# Shaping a minibinder for a Gnk2-like domain

The surface this binder covers is a sheet of beta strands and its bordering loops, where aromatic and aliphatic side chains lie among polar ones. It belongs to a Gnk2-like domain-containing protein from the Heliantheae alliance.

Target sequence: MVRYADNPNFGNIAEWGWFTPSATHAPTPANAGELEKALNDLSNQLKEKAKGVNNNRYGTGSINYGPGSKTLYAAMQCTRGMAIEECVKCLSDATNEIHKCCSKLRKTGGIVLSNKCSYWYEHFKFFP

Starting minibinder, 63 residues: SIEELWEELLKLAKNNPPLLRLVERMMKESKGGNERMLVSMLESLIQLFYNILNEEEEEEEEQ

Here is the predicted structure of the unmutated complex.
Amino acid sequence: MVRYADNPNFGNIAEWGWFTPSATHAPTPANAGELEKALNDLSNQLKEKAKGVNNNRYGTGSINYGPGSKTLYAAMQCTRGMAIEECVKCLSDATNEIHKCCSKLRKTGGIVLSNKCSYWYEHFKFFP
Amino acid sequence: SIEELWEELLKLAKNNPPLLRLVERMMKESKGGNERMLVSMLESLIQLFYNILNEEEEEEEEQ
Repeated sequence: MVRYADNPNFGNIAEWGWFTPSATHAPTPANAGELEKALNDLSNQLKEKAKGVNNNRYGTGSINYGPGSKTLYAAMQCTRGMAIEECVKCLSDATNEIHKCCSKLRKTGGIVLSNKCSYWYEHFKFFP
Repeated sequence: SIEELWEELLKLAKNNPPLLRLVERMMKESKGGNERMLVSMLESLIQLFYNILNEEEEEEEEQ
């Protein structure tokens, strides 16, 4: 019964949508391991921002990584009003999914979306 | 409706090339399939766009 807490079998609420919007043709010069580590580090930073006391559930940031000081930009968001623990878990799951679709393939950008949270990265700044 | 969600995303992205590029890619690649899942994803993306655009607006408040 606990397995139905989100009722995903009726609304498909836990399903993920995946898109690689900016650069599916040319992989980043960094190797996949460096990109994955950078996305993990940035994910941890953004999860801390999403835990904010003012119910922000949103964070943006950047990180320099790899030789040549490449800059990775990302945004993370959970649905407003989501419990902090649920948001952190969703963002952790989103990080795993973005590795599968995007960073393991060395894509220069990607976004993963569900009805609960999202994670978007690029090698250019898409936020102010 | 899903048409209304696409229209809202296009309006939000109108003057922001990175956002517009994302919306255009999603419109091209979102084929038939689970419409309810697509609606949920687009609603999430609308919230994300509002957050991004609010940050841009807040930086302009220097005026």

None of these binders has been made or tested, so all structures and binding outcomes are predictions. Each mutant is compared with the working design, the best so far. Residues belong to the binder unless marked as the target's.

## Helix 3 and the target's Gln77

Problem: Would S44T+Q47E make the binder better?

Solution: Probably, yes, and it becomes the working design. Thr44 keeps serine's hydrogen bond to the backbone of target Ser114 and, with an extra methyl group, reaches target Leu113 and Cys117. Where Gln47 rested against target Gln77, Glu47 hydrogen-bonds to it, replacing Asn51 in that role, and meets target Thr79. Either edit could supply the gain.

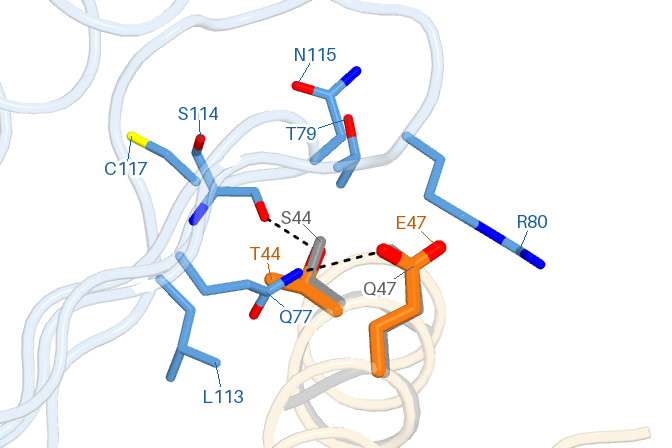
S44T+Q47E near target Gln77 and Ser114, with old side chains gray, new ones orange and target residues blue. Only one of the repeated predictions is pictured each time, with dashes for its possible hydrogen bonds; the text goes by what most predictions agree on, which may be fewer bonds.

Problem: Can you tell me whether E47D+I52V affects binding?

Solution: It seems to: predicted binding weakens sharply. Asp47 loses the hydrogen bond to target Gln77. Val52 keeps isoleucine's contacts with target Phe126 and Phe127 but misses target Tyr58 and Trp120. Both side chains are one carbon smaller and may lack the reach.

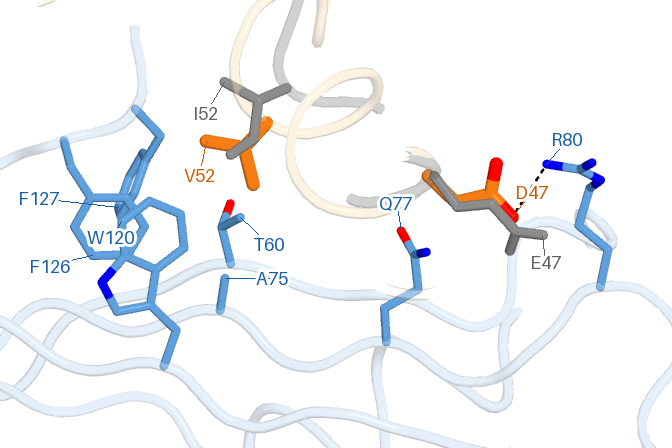
E47D+I52V near target Gln77, Trp120 and Phe126.

Problem: Does E47L+I52W compromise recognition of the target?

Solution: Yes, predicted recognition suffers badly. Leucine's side chain cannot hydrogen-bond to target Gln77, and Trp52 exchanges target Tyr58 for target Pro128. The binder shifts, perhaps to accommodate the bulky ring.

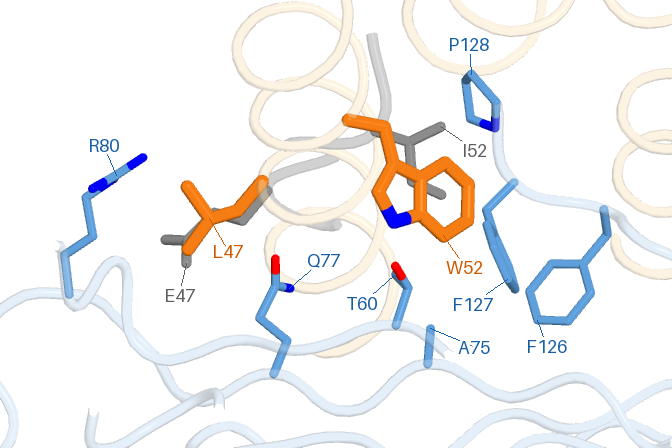
E47L+I52W near target Gln77, Phe127 and Pro128.

## Helix 2 and the target's Pro21 loop

Problem: Would R25V+E29Q improve the binder?

Solution: Probably not; it looks unchanged, so the working design stays. Val25 touches target Pro21, whereas arginine touched target Ser22. Glu29 only grazed this loop, while Gln29 lies against target Phe19. The changes may be minor or may cancel.

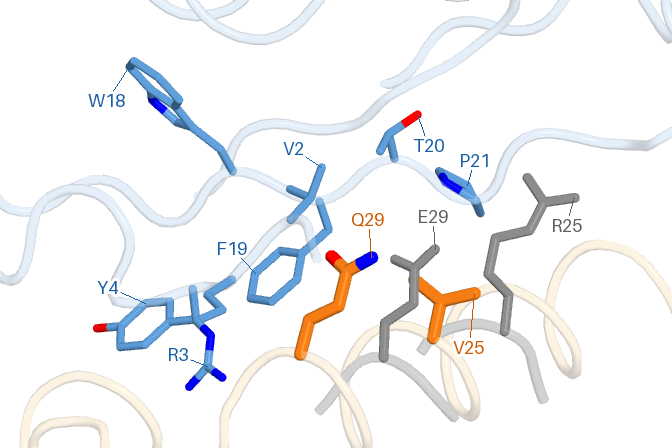
R25V+E29Q near target Phe19, Thr20 and Pro21.

Problem: Does M26D+E56T affect binding?

Solution: It seems to: predicted binding weakens. Met26 had no stable partner, and Asp26 brings a charge against the target's nonpolar Pro21, plausibly a poor match. On helix 3, Thr56 nearly loses glutamate's contact with target Pro128, and Glu47 no longer bonds to target Gln77.

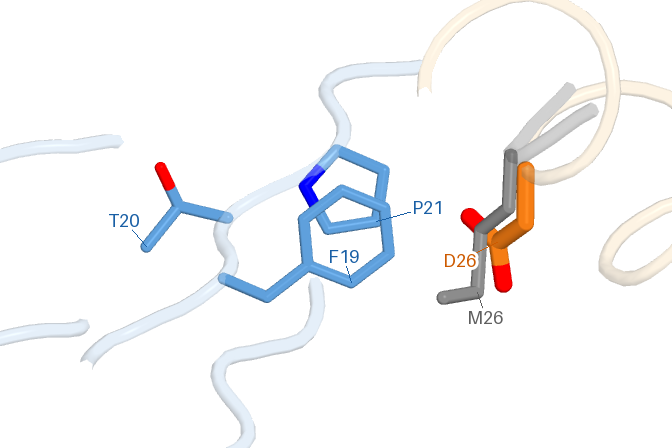
M26D near target Phe19, Thr20 and Pro21.

## The nonpolar face around target Leu113 and Trp120

Problem: Does L45R+L48Y compromise recognition?

Solution: Yes, severely, in the prediction. Leu45 covered target Leu113, and Leu48 met target Tyr58 and Gln77. The mutant cannot be placed reliably, so its contacts are unknown. Burying a charge or crowding in a ring could each be responsible.

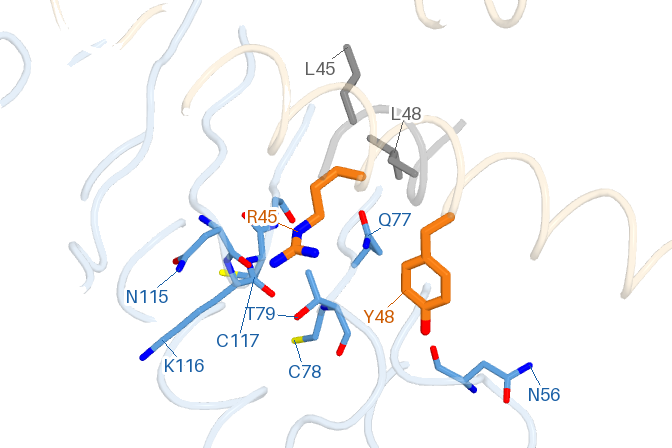
L45R+L48Y laid onto the working design's pose, near target Gln77 and Cys117.

Problem: Would L45F+E55D make the binder better?

Solution: Probably not; it looks far worse. Phe45 extends beyond target Leu113 to target Ile111 and Trp120, and Asp55 hydrogen-bonds to target Tyr58, which glutamate only brushed. However, Thr44 and Glu47 lose their hydrogen bonds, suggesting that the added contacts disturb the seating of helix 3.

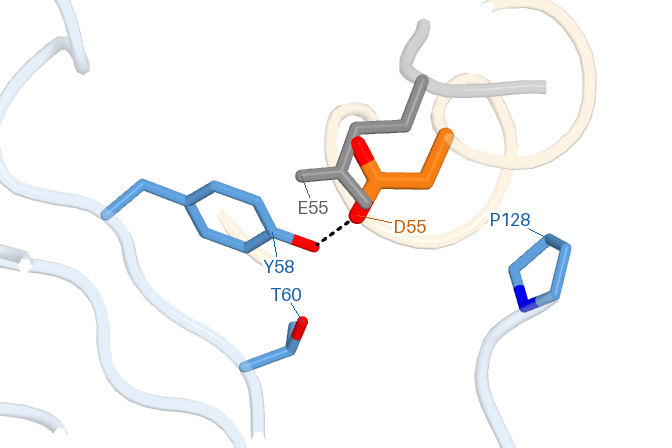
E55D near target Tyr58, Thr60 and Pro128.

Problem: Can you tell me whether S40T+I52Y changes binding?

Solution: It seems to: predicted binding falls steeply. Ser40 sat against target Asn115, and Ile52 among the target's aromatic rings. No trustworthy arrangement emerges for the mutant, so crowding by tyrosine is only a guess.

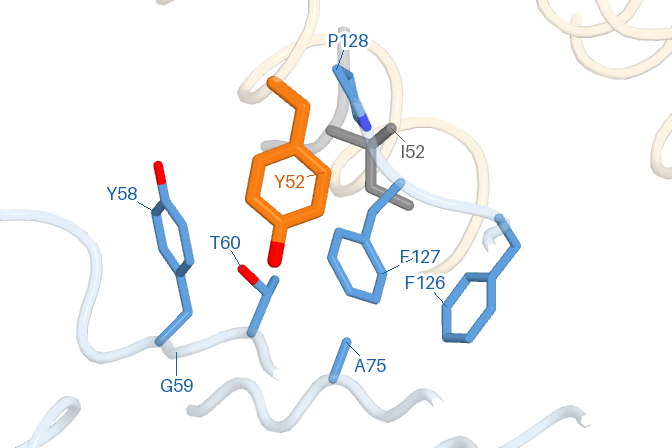
I52Y near target Tyr58, Phe126 and Phe127.

Problem: Does M37Q+I52K compromise recognition?

Solution: Yes, modelled recognition declines. Met37, on helix 3, only skimmed the surface, while Gln37 hydrogen-bonds to the backbone of target Gly11. Lys52 leaves the aromatic cluster for target Pro128, the binder shifts, and Leu22 loses target Ile111 and Trp120. A charge probably suits that cluster poorly.

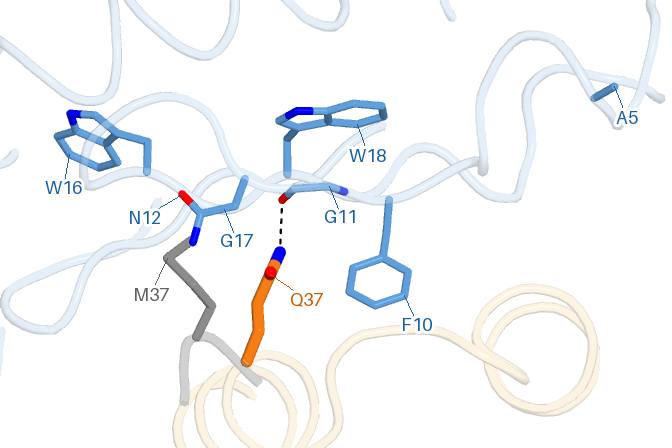
M37Q near target Phe10, Gly11 and Asn12.

Problem: Would L22R+R25H improve the binder?

Solution: Probably not; it looks much worse. On helix 2, Arg22 forms a salt bridge with target Glu122 but gives up leucine's contact with target Trp120. His25 leaves target Ser22 and bonds to the backbone of target Thr20. These polar links may not repay the lost nonpolar contact and Glu47's lost bond to target Gln77.

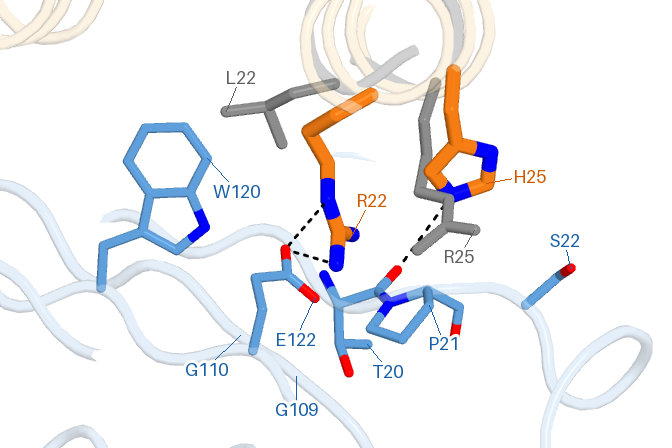
L22R+R25H near target Thr20, Trp120 and Glu122.

## Around target Phe19 and Tyr58

Problem: Does M26V+E29Q affect binding?

Solution: It seems to: predicted binding improves, and both edits join the working design. Neither position was much engaged, and now both rest on target Phe19, with Gln29 also hydrogen-bonding to the backbone of target Thr20. Covering that ring may outweigh the loss of Glu47's bond to target Gln77. E29Q brought no gain alongside R25V, so its partner appears to matter.

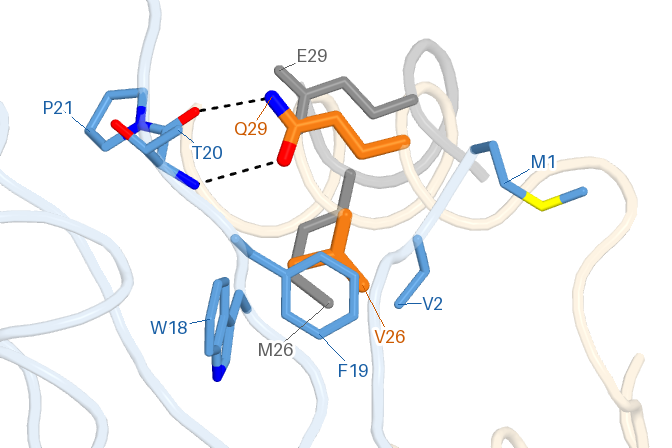
M26V+E29Q near target Phe19 and Thr20.

Problem: Does G33M+N51I compromise recognition?

Solution: No, predicted recognition improves, and this becomes the working design. In the loop between helices 2 and 3, Met33 reaches target Phe19, where glycine had no side chain to offer. On helix 3, Ile51 replaces asparagine against target Tyr58. Both put nonpolar surface on aromatic rings, a plausible benefit, and Thr44 gains hydrogen bonds to target Gln77 and Asn115.

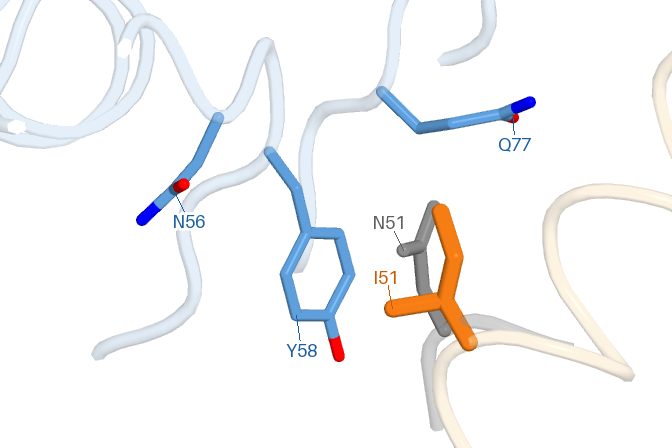
N51I near target Asn56, Tyr58 and Gln77.

## The target's Ser114 loop and neighboring strands

Problem: Would L19Q+M41L make the binder better?

Solution: Probably not; it looks far worse. On helix 2, Gln19 bonds to the backbone of target Phe126 but sets a polar amide where leucine met target Trp120. On helix 3, Leu41 trades target Trp16 and Gly17 for target Phe19. Arg25 also loses the salt bridge it now makes with target Glu122 in the working design. Any of these could contribute.

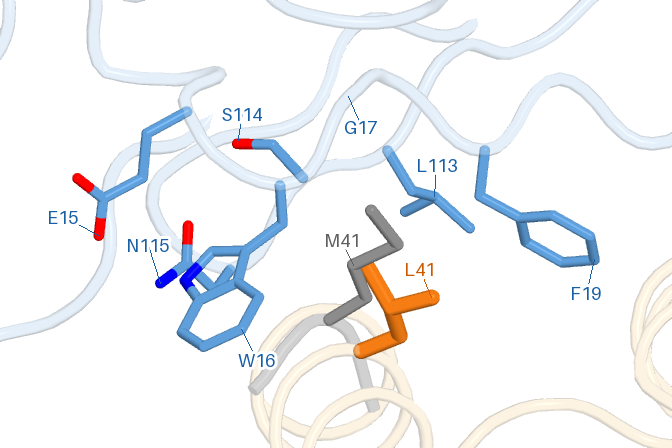
M41L near target Trp16, Phe19 and Leu113.

Problem: Can you tell me whether T44V+I51V affects binding?

Solution: It seems to: predicted binding weakens. Valine resembles threonine in shape but lacks its hydroxyl, and position 44 loses its hydrogen bonds, including those to the backbone of target Ser114 and Asn115. Val51 still touches target Tyr58, making position 44 the likelier cause.

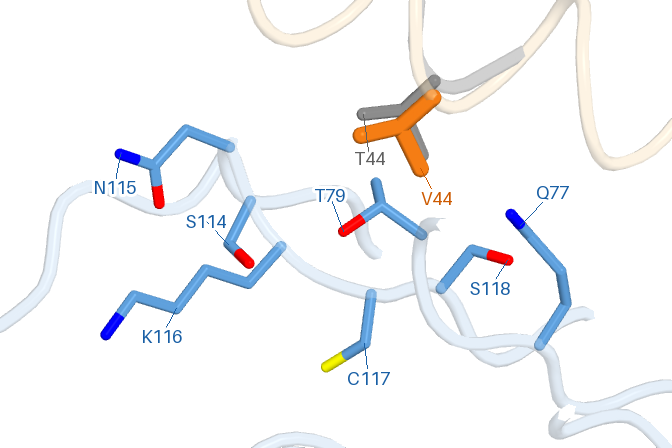
T44V near target Ser114, Asn115 and Cys117.

Problem: Does S40T+L45F compromise recognition?

Solution: Yes, predicted recognition is greatly impaired. Ser40 and Leu45 met target Asn115 and Leu113 respectively, but the mutant's placement is too uncertain for contacts to explain the loss. Each edit has now fared badly in two pairings, though never alone.

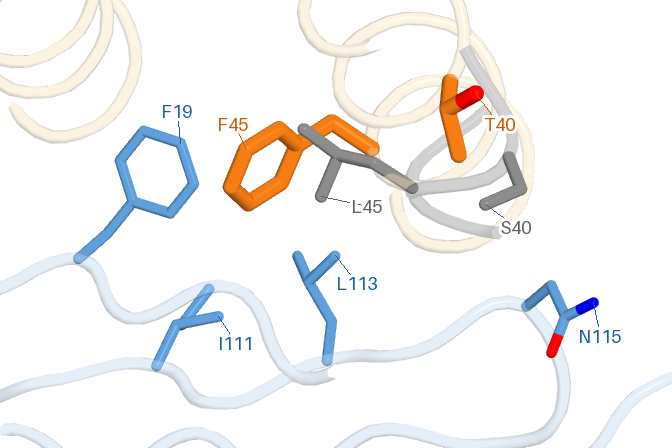
S40T+L45F near target Ile111, Leu113 and Asn115.

Problem: Would P18A+M41L improve the binder?

Solution: Probably not; it looks unchanged and is not kept. On helix 2, Ala18 retains proline's contact with target Phe126 but loses target Phe124. Leu41, like methionine, covers target Leu113 and Ser114. Leucine seems tolerable here, which casts suspicion on L19Q in the earlier pairing.

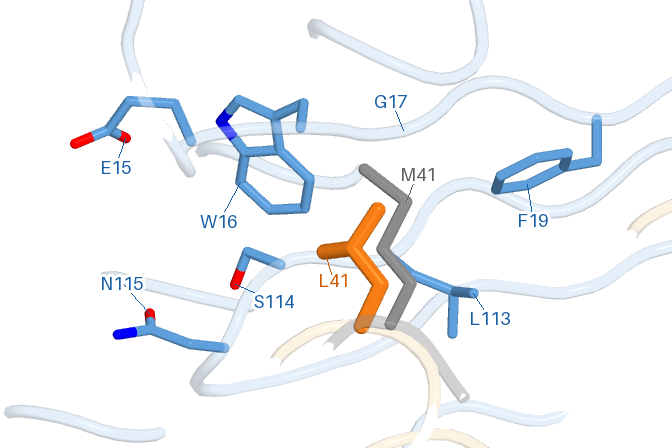
M41L beside target Phe19, Leu113 and Ser114.

## Charges near target Arg80 and Glu122

Problem: Does M41L+Y50E affect binding?

Solution: It doesn't appear to in the prediction, and the working design stays. Leu41 repeats its exchange of contacts. Tyr50, on helix 3, had no lasting partner, whereas Glu50 forms a salt bridge with target Arg80. Competition from water may leave that pair worth little.

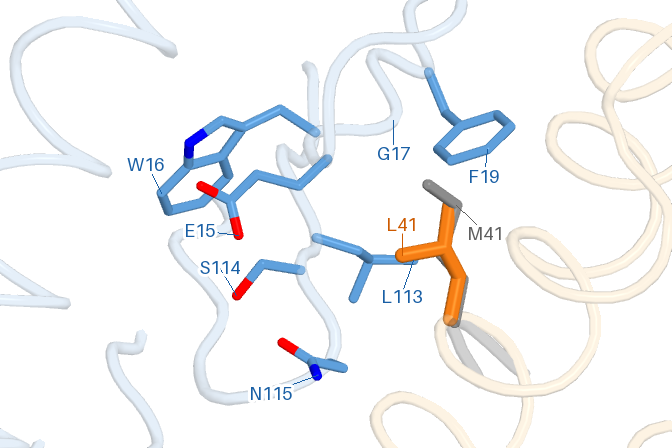
M41L beside target Gly17, Phe19 and Leu113.

Problem: Does R25V+M41R compromise recognition?

Solution: Yes, modelled recognition suffers. Val25 keeps only target Pro21, losing the salt bridge to target Glu122. Arg25 lacked that bridge when R25V was first tried, so the edit may cost more now. Arg41 bonds to the backbone of target Leu113 but leaves target Trp16 and Gly17, another possible cost.

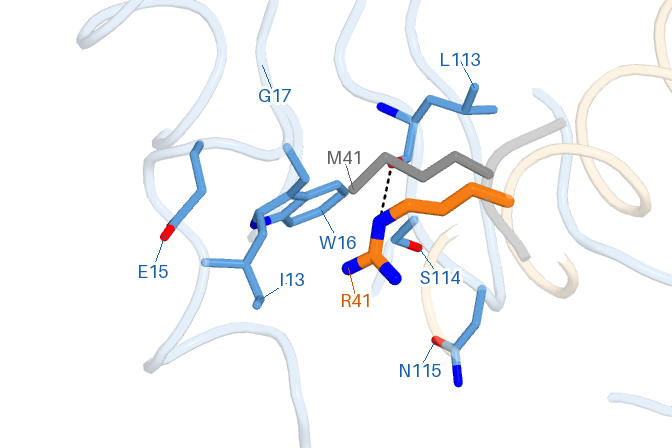
M41R near target Trp16, Leu113 and Ser114.

Problem: Would R25E+R36E make the binder better?

Solution: Probably not; it looks worse. Glu25 stays against target Thr20 and Pro21 but loses the bridge to target Glu122, which it may repel. Position 36, on helix 3, has no consistent target contact either way, so the charge reversal at 25 is the likelier cause.

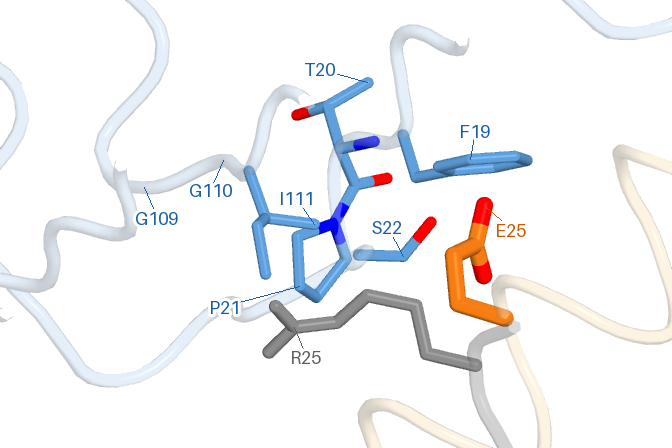
R25E near target Phe19, Thr20 and Pro21.

## The whole interface

The best design carries S44T+Q47E+M26V+E29Q+G33M+N51I. It is predicted to be far better than the start, and its interface is modelled with confidence.

Final sequence: SIEELWEELLKLAKNNPPLLRLVERVMKQSKGMNERMLVSMLETLIELFYIILNEEEEEEEEQ

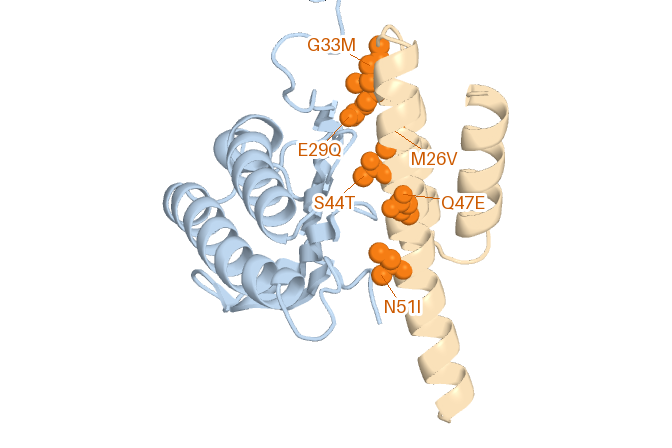
The final complex, with the target pale blue, the binder pale orange and side chains that differ from the start as orange spheres.

Because every mutant pairs two edits, preferences at single positions are inferences. The predictions favor medium-sized aliphatic side chains across the sheet: Leu19, Leu22, Leu48 and Ile52 around target Trp120, Leu45 and either methionine or leucine at 41 on target Leu113, and Ile51 on target Tyr58. They also favor covering target Phe19 with Val26, Gln29 and Met33. Among polar contacts, they favor a small hydroxyl-bearing threonine at 44 against the target's backbone and, in the final arrangement, a positive arginine at 25 facing target Glu122.

The predictions argue against aromatic rings at 45, 48 and 52, a smaller side chain at 52, and polar or charged replacements in the nonpolar patch, even where these add a hydrogen bond or salt bridge.